A binder for this site had to suit a mixed surface, on which long charged side chains lay beside small polar groups, aromatic rings and aliphatic patches. Covering such a surface strips water from all of them, a cost that polar groups recover only by finding new partners. The target was an HTH araC/xylS-type domain-containing protein from Bacillota, and the starting design was a helical minibinder of 87 residues.

Target sequence: MAQEVLFKYSEKVSQTKNKCYSKTIIFCKNYIYSHLYEDLNREAIAKAVNLNPSYLSVLFKKEVGISMSEYIQQTKINESINLLTFTNTSIHQICSLLNFTDQSYFTKIFRKFTGTTPKDYRERYHL

Starting binder sequence: HLTEEEKIRRLVKKIVEIVEELQEKEEAVEAAAGEMSREEFEREMDKLYDEAIEAMEREVRKYPDLPGSVKELTIELTYAAHELANQ

Predicted starting complex, target first:
Amino acid sequence: MAQEVLFKYSEKVSQTKNKCYSKTIIFCKNYIYSHLYEDLNREAIAKAVNLNPSYLSVLFKKEVGISMSEYIQQTKINESINLLTFTNTSIHQICSLLNFTDQSYFTKIFRKFTGTTPKDYRERYHL
Amino acid sequence: HLTEEEKIRRLVKKIVEIVEELQEKEEAVEAAAGEMSREEFEREMDKLYDEAIEAMEREVRKYPDLPGSVKELTIELTYAAHELANQ
Repeated sequence: MAQEVLFKYSEKVSQTKNKCYSKTIIFCKNYIYSHLYEDLNREAIAKAVNLNPSYLSVLFKKEVGISMSEYIQQTKINESINLLTFTNTSIHQICSLLNFTDQSYFTKIFRKFTGTTPKDYRERYHL
Repeated sequence: HLTEEEKIRRLVKKIVEIVEELQEKEEAVEAAAGEMSREEFEREMDKLYDEAIEAMEREVRKYPDLPGSVKELTIELTYAAHELANQ
């Protein structure tokens, strides 16, 4: 009787953990990528995965190893590299499309992740 | 002699308290955001998340006889269920 209850509970917890934990983070990463050109905010992501926003931040960092904010920045920089390399979209337009609040901040973050400025990156690698 | 269910219930209560405290600390940092750079703001938020992770792990370690998978699942399930039900 007690062992049967514990067994059923353990099975349910195991199934839900796999769904909530791994699937939740996979969904968050896909959501971020799919909405990269929109105004991303933690509350919208949390609502989409049915979690408290603060808990989502903790879970994301625990599983991914970096904060959700830094992951979004990294993903935006990777996309900006594609725009710099394969398009003629101006640096000002790239900054606006990816919702960086200003171009000075965009340049700072781009340099943080790539070691160079967006302008110099385009001059060297634009196809 | 605490049953597995009673240990899980106590852990649930502690995890909710940790997240509530995190929310209060996040609000305090947000209220001071105008006085800090973006880099300072992000560092302060990241510290809060690291502290919450450590606090949750510390609470989990109080129950060494619970299976590790049960402990981790309990945290996730409980918070997801409680917060969604109250939205």

Every structure and binding outcome here came from computation rather than experiment. Each variant was built on the best design so far, called the parent, and compared with it.

Leu84Ala, applied to the binder's third helix, yielded a predicted affinity equivalent to the parent's. The leucine had only grazed target Asn50, and alanine made no lasting contact, so little seemed to depend on the lost bulk. Leu84 was retained.

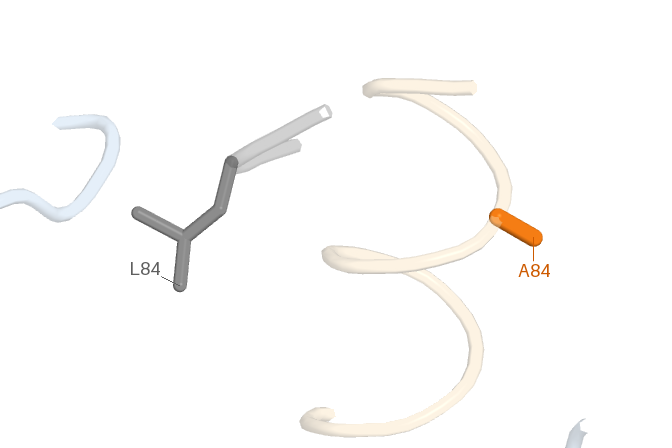
Leu84Ala, with no target residue near enough to draw; close-ups show the old side chain in gray, the new in orange and target residues in blue. Throughout, dashed lines are the polar contacts of just the one model drawn; the description keeps to bonds found in a majority of the models.

In the first helix, Gln23Glu increased the predicted affinity. Glutamine had brushed target Asn52 and Ser54, whereas glutamate formed a hydrogen bond to Asn52. A carboxylate is a strong acceptor for an amide NH, which probably outweighed the loss of packing between binder Glu83 and the same asparagine. This variant became the parent.

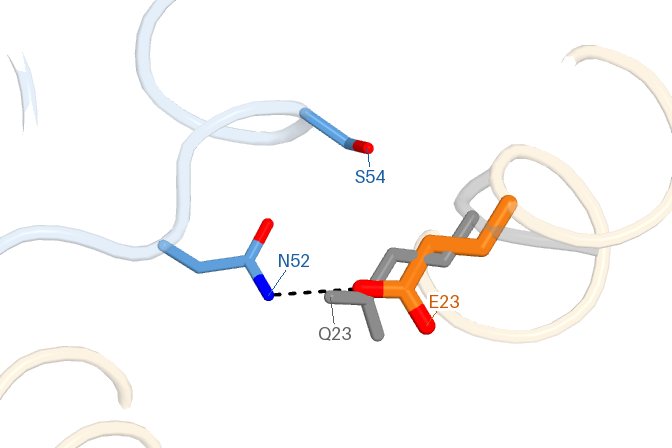
Gln23Glu with target Asn52 and Ser54.

The binder bearing Ile53Val, Met56Arg and Glu76Tyr was predicted to stick far worse than the parent and was discarded. In the parent, Ile53 lay against target Lys61 and Lys62, Met56 covered target Tyr55 and Val58, and Glu76 skimmed target Cys20, Thr24 and Leu51. The variant had no reliable placement, and no single replacement could be blamed.

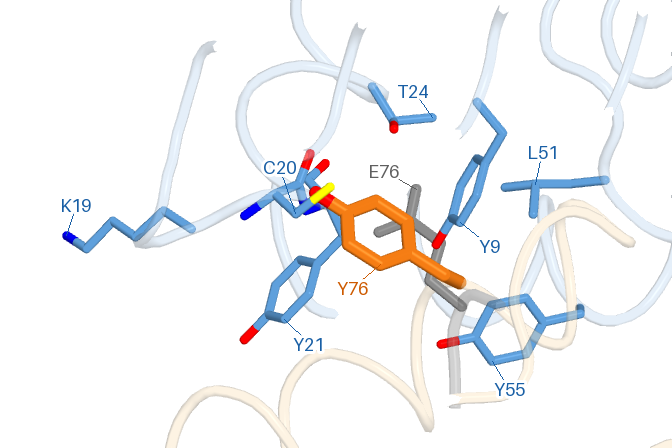
Glu76Tyr laid onto the parent's pose, near target Cys20, Tyr21, Thr24 and Leu51.

Following Leu84Met, the modelled complex showed impaired binding, and leucine stayed. Neither side chain touched the target consistently, so the contacts did not explain the loss.

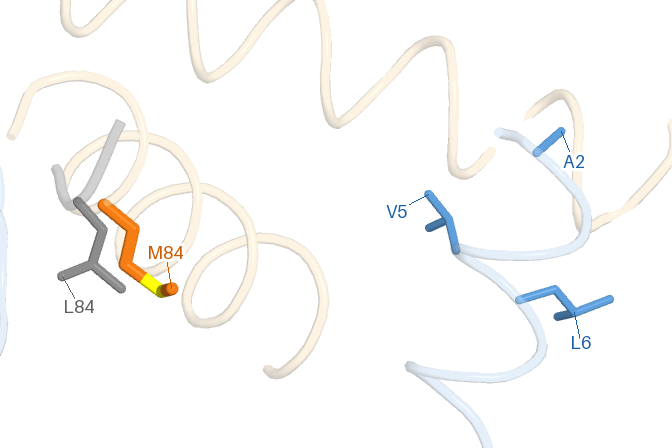
Leu84Met with target Ala2, Val5 and Leu6.

By the model's reckoning, the variant combining Glu39Asn, Asp50Ser and Leu77Met was a far weaker binder, and it was dropped. Glu39 and Asp50 had formed salt bridges with target Lys108 and Lys61 respectively, while Leu77 rested on target Tyr9. Neutralizing both acids plausibly contributed to the lack of a dependable binding mode, although the replacements were not tested separately.

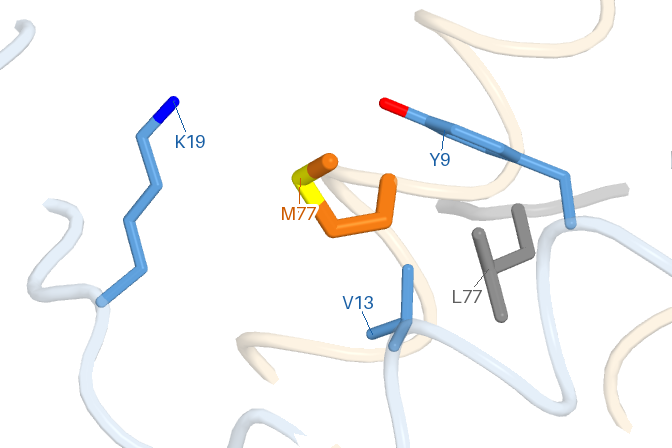
Leu77Met with target Tyr9, Val13 and Lys19.

Glu26Met yielded a far looser binder in the prediction, with no trustworthy pose. This first-helix glutamate had made a salt bridge with target Arg42 and a hydrogen bond to target Ser54. Methionine has similar reach but no charge and little capacity for hydrogen bonding, which suggested that the carboxylate itself was needed. Glu26 was kept.

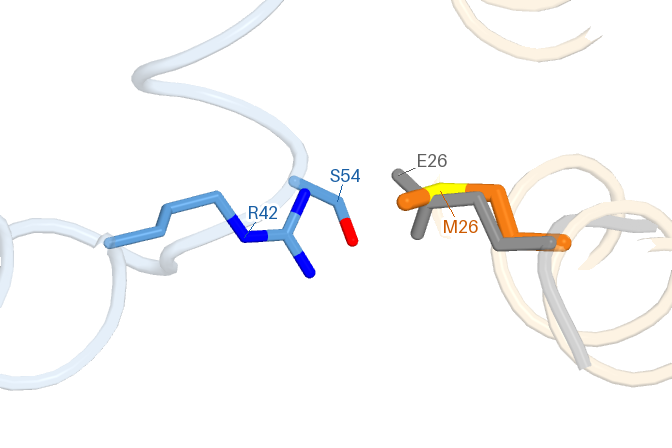
Glu26Met laid onto the parent's pose, with target Arg42 and Ser54.

Near the end of the third helix, Glu83Gln decreased the computed affinity. Glutamate had leaned on target Leu51; glutamine instead met target Asn50 and hydrogen-bonded to its backbone. The pose shifted, with binder Ile75 trading its packing against target Tyr55 for a hydrogen bond from its backbone and a contact with Tyr21, and binder Tyr79 moving from target Asn52 to Leu51. The new bonds apparently did not repay the rearrangement, and the parent stood.

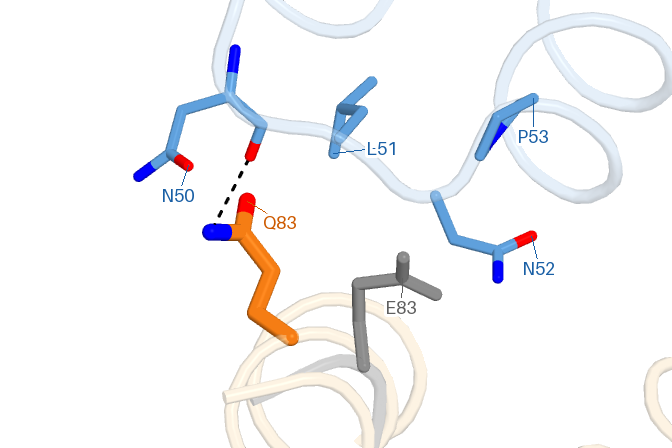
Glu83Gln with target Asn50, Leu51, Asn52 and Pro53.

With Glu26Tyr, Arg38Met and Glu76Lys, the binder was expected to stick far worse, and it was set aside. No convincing complex emerged. The replacements removed the Glu26 carboxylate, the lightly engaged Glu76, and an arginine that had paired with target Asp102 and lain against target Tyr105. Losing Glu26 might have sufficed, so little could be concluded about the others.

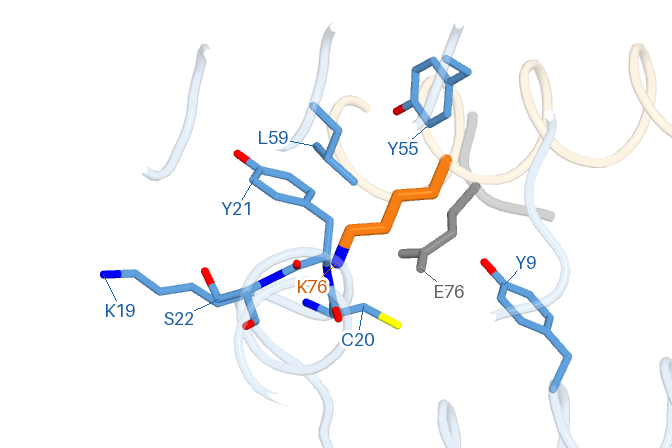
Glu76Lys laid onto the parent's pose, near target Cys20, Tyr21, Ser22 and Tyr55.

Following Met56Ile in the second helix, predicted binding was severely impaired, and the variant was rejected. Methionine had fitted against target Tyr55 and Val58, but with isoleucine the binder could not be placed with confidence. Both residues are hydrophobic, so shape was the likelier cause: isoleucine is shorter and branches next to the backbone.

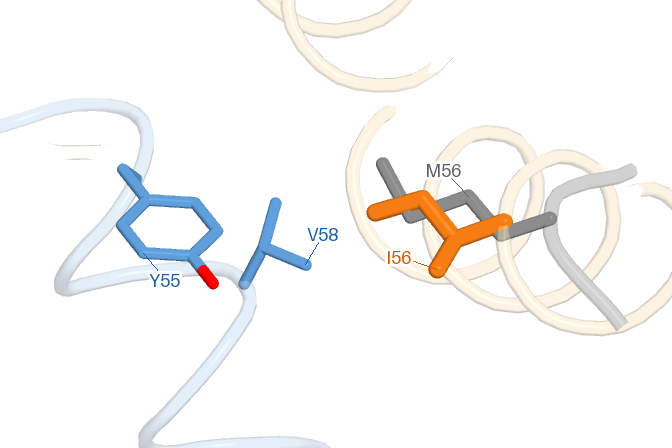
Met56Ile with target Tyr55 and Val58.

The model judged the Ser69Tyr variant a far weaker binder, and serine remained. This loop residue had just reached target Lys17. Tyrosine made glancing contact with Lys17 and Val13, and binder Glu83 regained target Asn52. Such modest changes did not account for so large a loss.

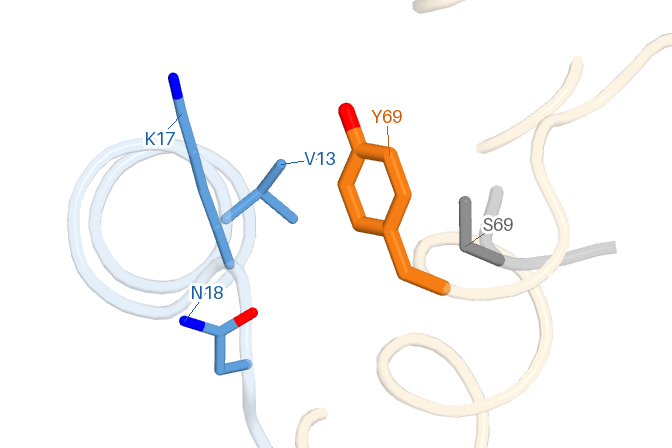
Ser69Tyr with target Val13, Lys17 and Asn18.

Met56Gln yielded a tighter predicted binder, which became the parent. Glutamine gave up methionine's hold on target Tyr55 and only brushed Val58. Elsewhere, binder Glu57 gained a salt bridge with target Lys62, and binder Glu72 lay against Tyr55 and hydrogen-bonded to it. These gains seemingly outweighed the loss of the contacts from binder Leu22 to target Ser54 and from binder Glu23 to target Asn52. Glutamine shares methionine's slender, flexible stem, which may be why it was accepted where isoleucine was not.

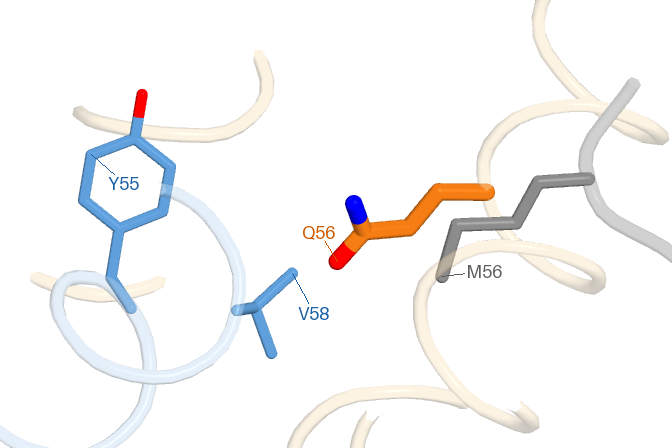
Met56Gln with target Tyr55 and Val58.

Within the first helix, Val12Ile left the predicted affinity essentially unaltered and was not adopted. Valine had grazed target Tyr9, while the larger isoleucine nestled against target Gln3, Leu6 and Phe7, and binder Tyr49 picked up target Val58. Extra contact near the target's N-terminus appeared to be worth little.

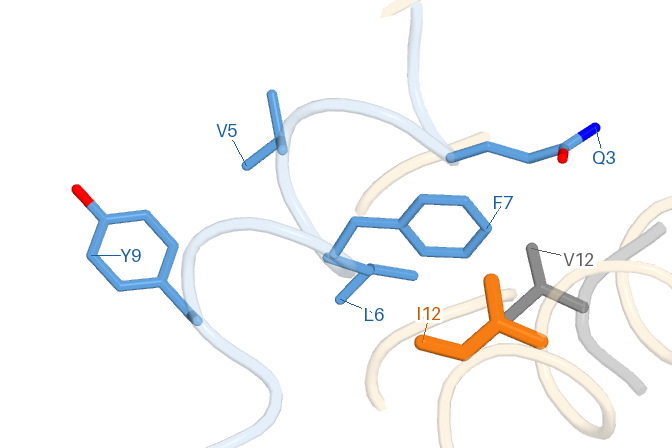
Val12Ile with target Gln3, Leu6, Phe7 and Tyr9.

The binder bearing Val16Ile was predicted to stick about as well as the parent, which was retained. Neither residue held a steady contact with the target, and the loss of packing between binder Glu72 and target Tyr55 carried no evident cost.

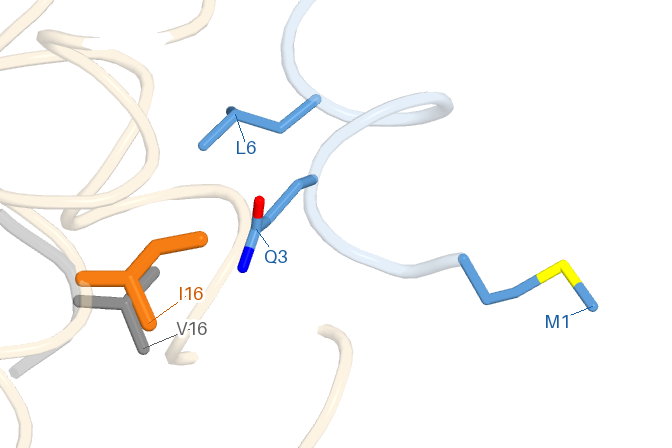
Val16Ile with target Met1, Gln3 and Leu6.

Following Gln56Met, Lys71Glu and His82Asn together, the modelled complex showed improved binding, and all three were carried forward. The restored methionine settled on target Val58. Lys71 and His82 had lacked steady partners, but in a shifted pose Glu71 lay against target Lys62, and Asn82 fitted against target Leu51 and Tyr55 while hydrogen-bonding to the backbone of Asn52. Binder Val19 reached Tyr55, and binder Glu23 recovered its bond to Asn52 and met Ser54, although binder Glu72 lost both Tyr55 and a salt bridge with Lys62. An acid beside a lysine and a compact amide beside exposed backbone both made chemical sense, but the credit could not be divided.

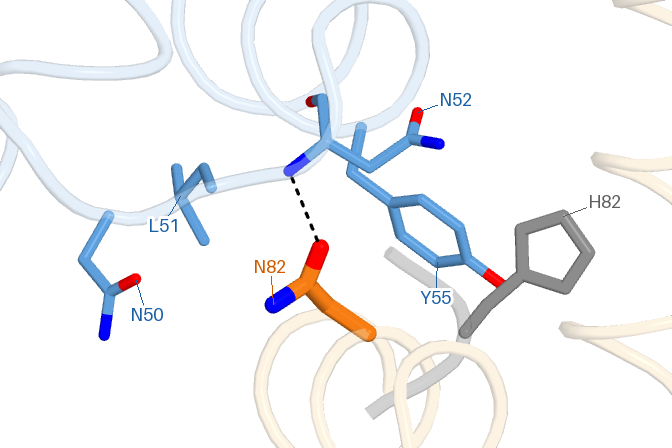
His82Asn, with the parent laid onto the new pose, beside target Asn50, Leu51, Asn52 and Tyr55.

By the model's reckoning, the Ile75Val variant was about as good a binder as the parent, and isoleucine stayed. Valine kept the contact with target Glu63 but not that with Lys62, and binder Arg38 lost its packing against target Thr101. Neither lost contact seemed essential.

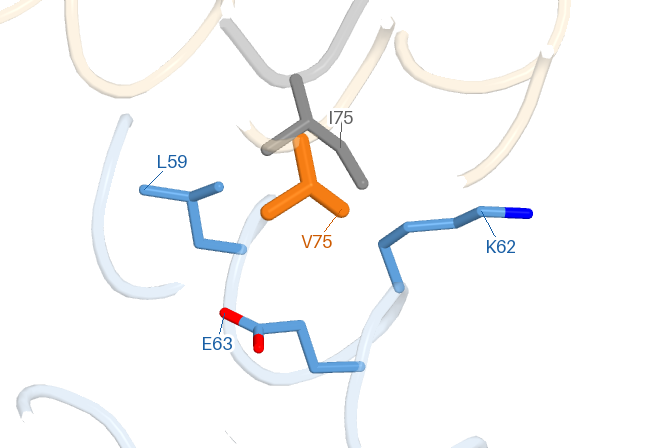
Ile75Val with target Leu59, Lys62 and Glu63.

Glu26Thr, Glu71Gln and Asn86His, applied together, yielded a far looser predicted binder and were abandoned. Glu26 had held target Arg42 and Ser54, Glu71 had adjoined target Lys62, and Asn86 had been at the fringe of target Asn52. The binding mode became uncertain, as in every variant lacking Glu26, though the other replacements may have contributed.

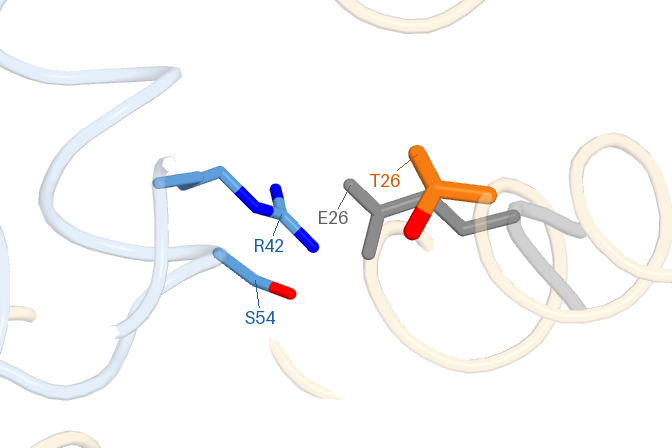
Glu26Thr laid onto the parent's pose, with target Arg42 and Ser54.

In the second helix, Glu42Lys did not appreciably alter the computed affinity and was not kept. Glutamate had hydrogen-bonded to target Ser69. Lysine lay along target Ser69 and Gln73 and paired with Glu70, but also approached the like-charged Lys112. Binder Glu39 switched from target Lys108 to hydrogen bonds with Gln73 and Tyr105, and binder Asp46 lost its salt bridge with target Lys61. Gains and losses appeared to cancel.

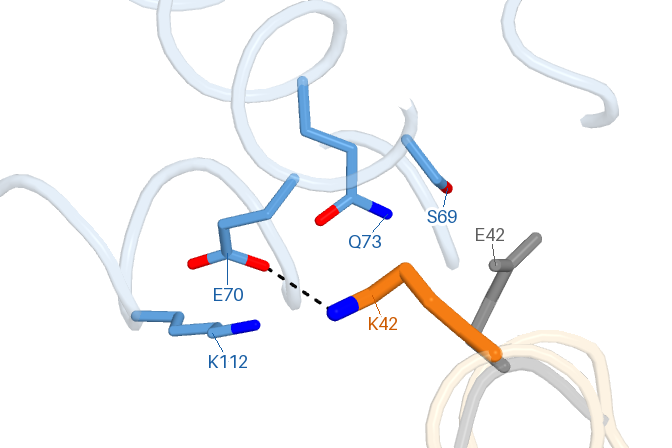
Glu42Lys with target Ser69, Glu70, Gln73 and Lys112.

The binder bearing Glu42Leu was expected to stick about as well as the parent, which again stood. Leucine replaced the hydrogen bond to target Ser69 with simple packing, and binder Glu39 made the same switch of partners. With acidic, basic and nonpolar residues all comparable, position 42 seemed to demand no particular chemistry.

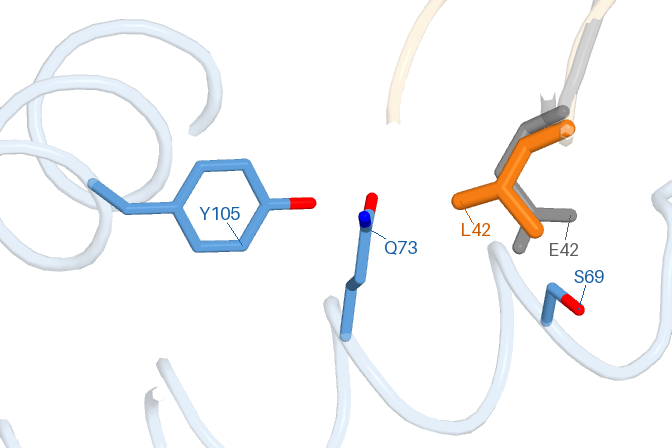
Glu42Leu with target Ser69, Gln73 and Tyr105.

The best design overall carried Gln23Glu, Lys71Glu and His82Asn, with methionine restored at position 56. It was predicted to bind far better than the starting design, through a confidently modelled interface.

Final binder sequence: HLTEEEKIRRLVKKIVEIVEELEEKEEAVEAAAGEMSREEFEREMDKLYDEAIEAMEREVRKYPDLPGSVEELTIELTYAANELANQ

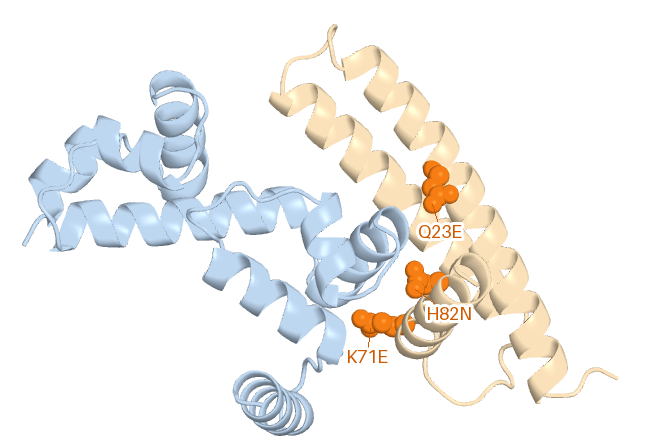
The final complex, with the target in pale blue, the binder in pale orange and side chains that differ from the start as orange spheres.

The predictions favored a binder that met this target's basic side chains with acids. The clearest case was Glu26, engaging target Arg42 and Ser54, while Glu23 supplied a useful acceptor for target Asn52. Binder Asp46 and Asp50 faced target Lys61, and Glu57 and Glu71 faced Lys62, though none was replaced alone. Between the charges, binder Ile53 and Met56 covered target Val58, and Val19, Thr78, Ala81, Asn82 and Ala85 surrounded target Tyr55. Position 56 was best served by a slender, uncharged chain, either methionine or glutamine according to context, and position 82 by a compact amide, at least alongside its companion replacements. Binder positions 12, 16, 42 and 75 tolerated the changes tried. The predictions argued against removing the carboxylate at 26 or 83, and against isoleucine at 56, tyrosine at 69 or methionine at 84.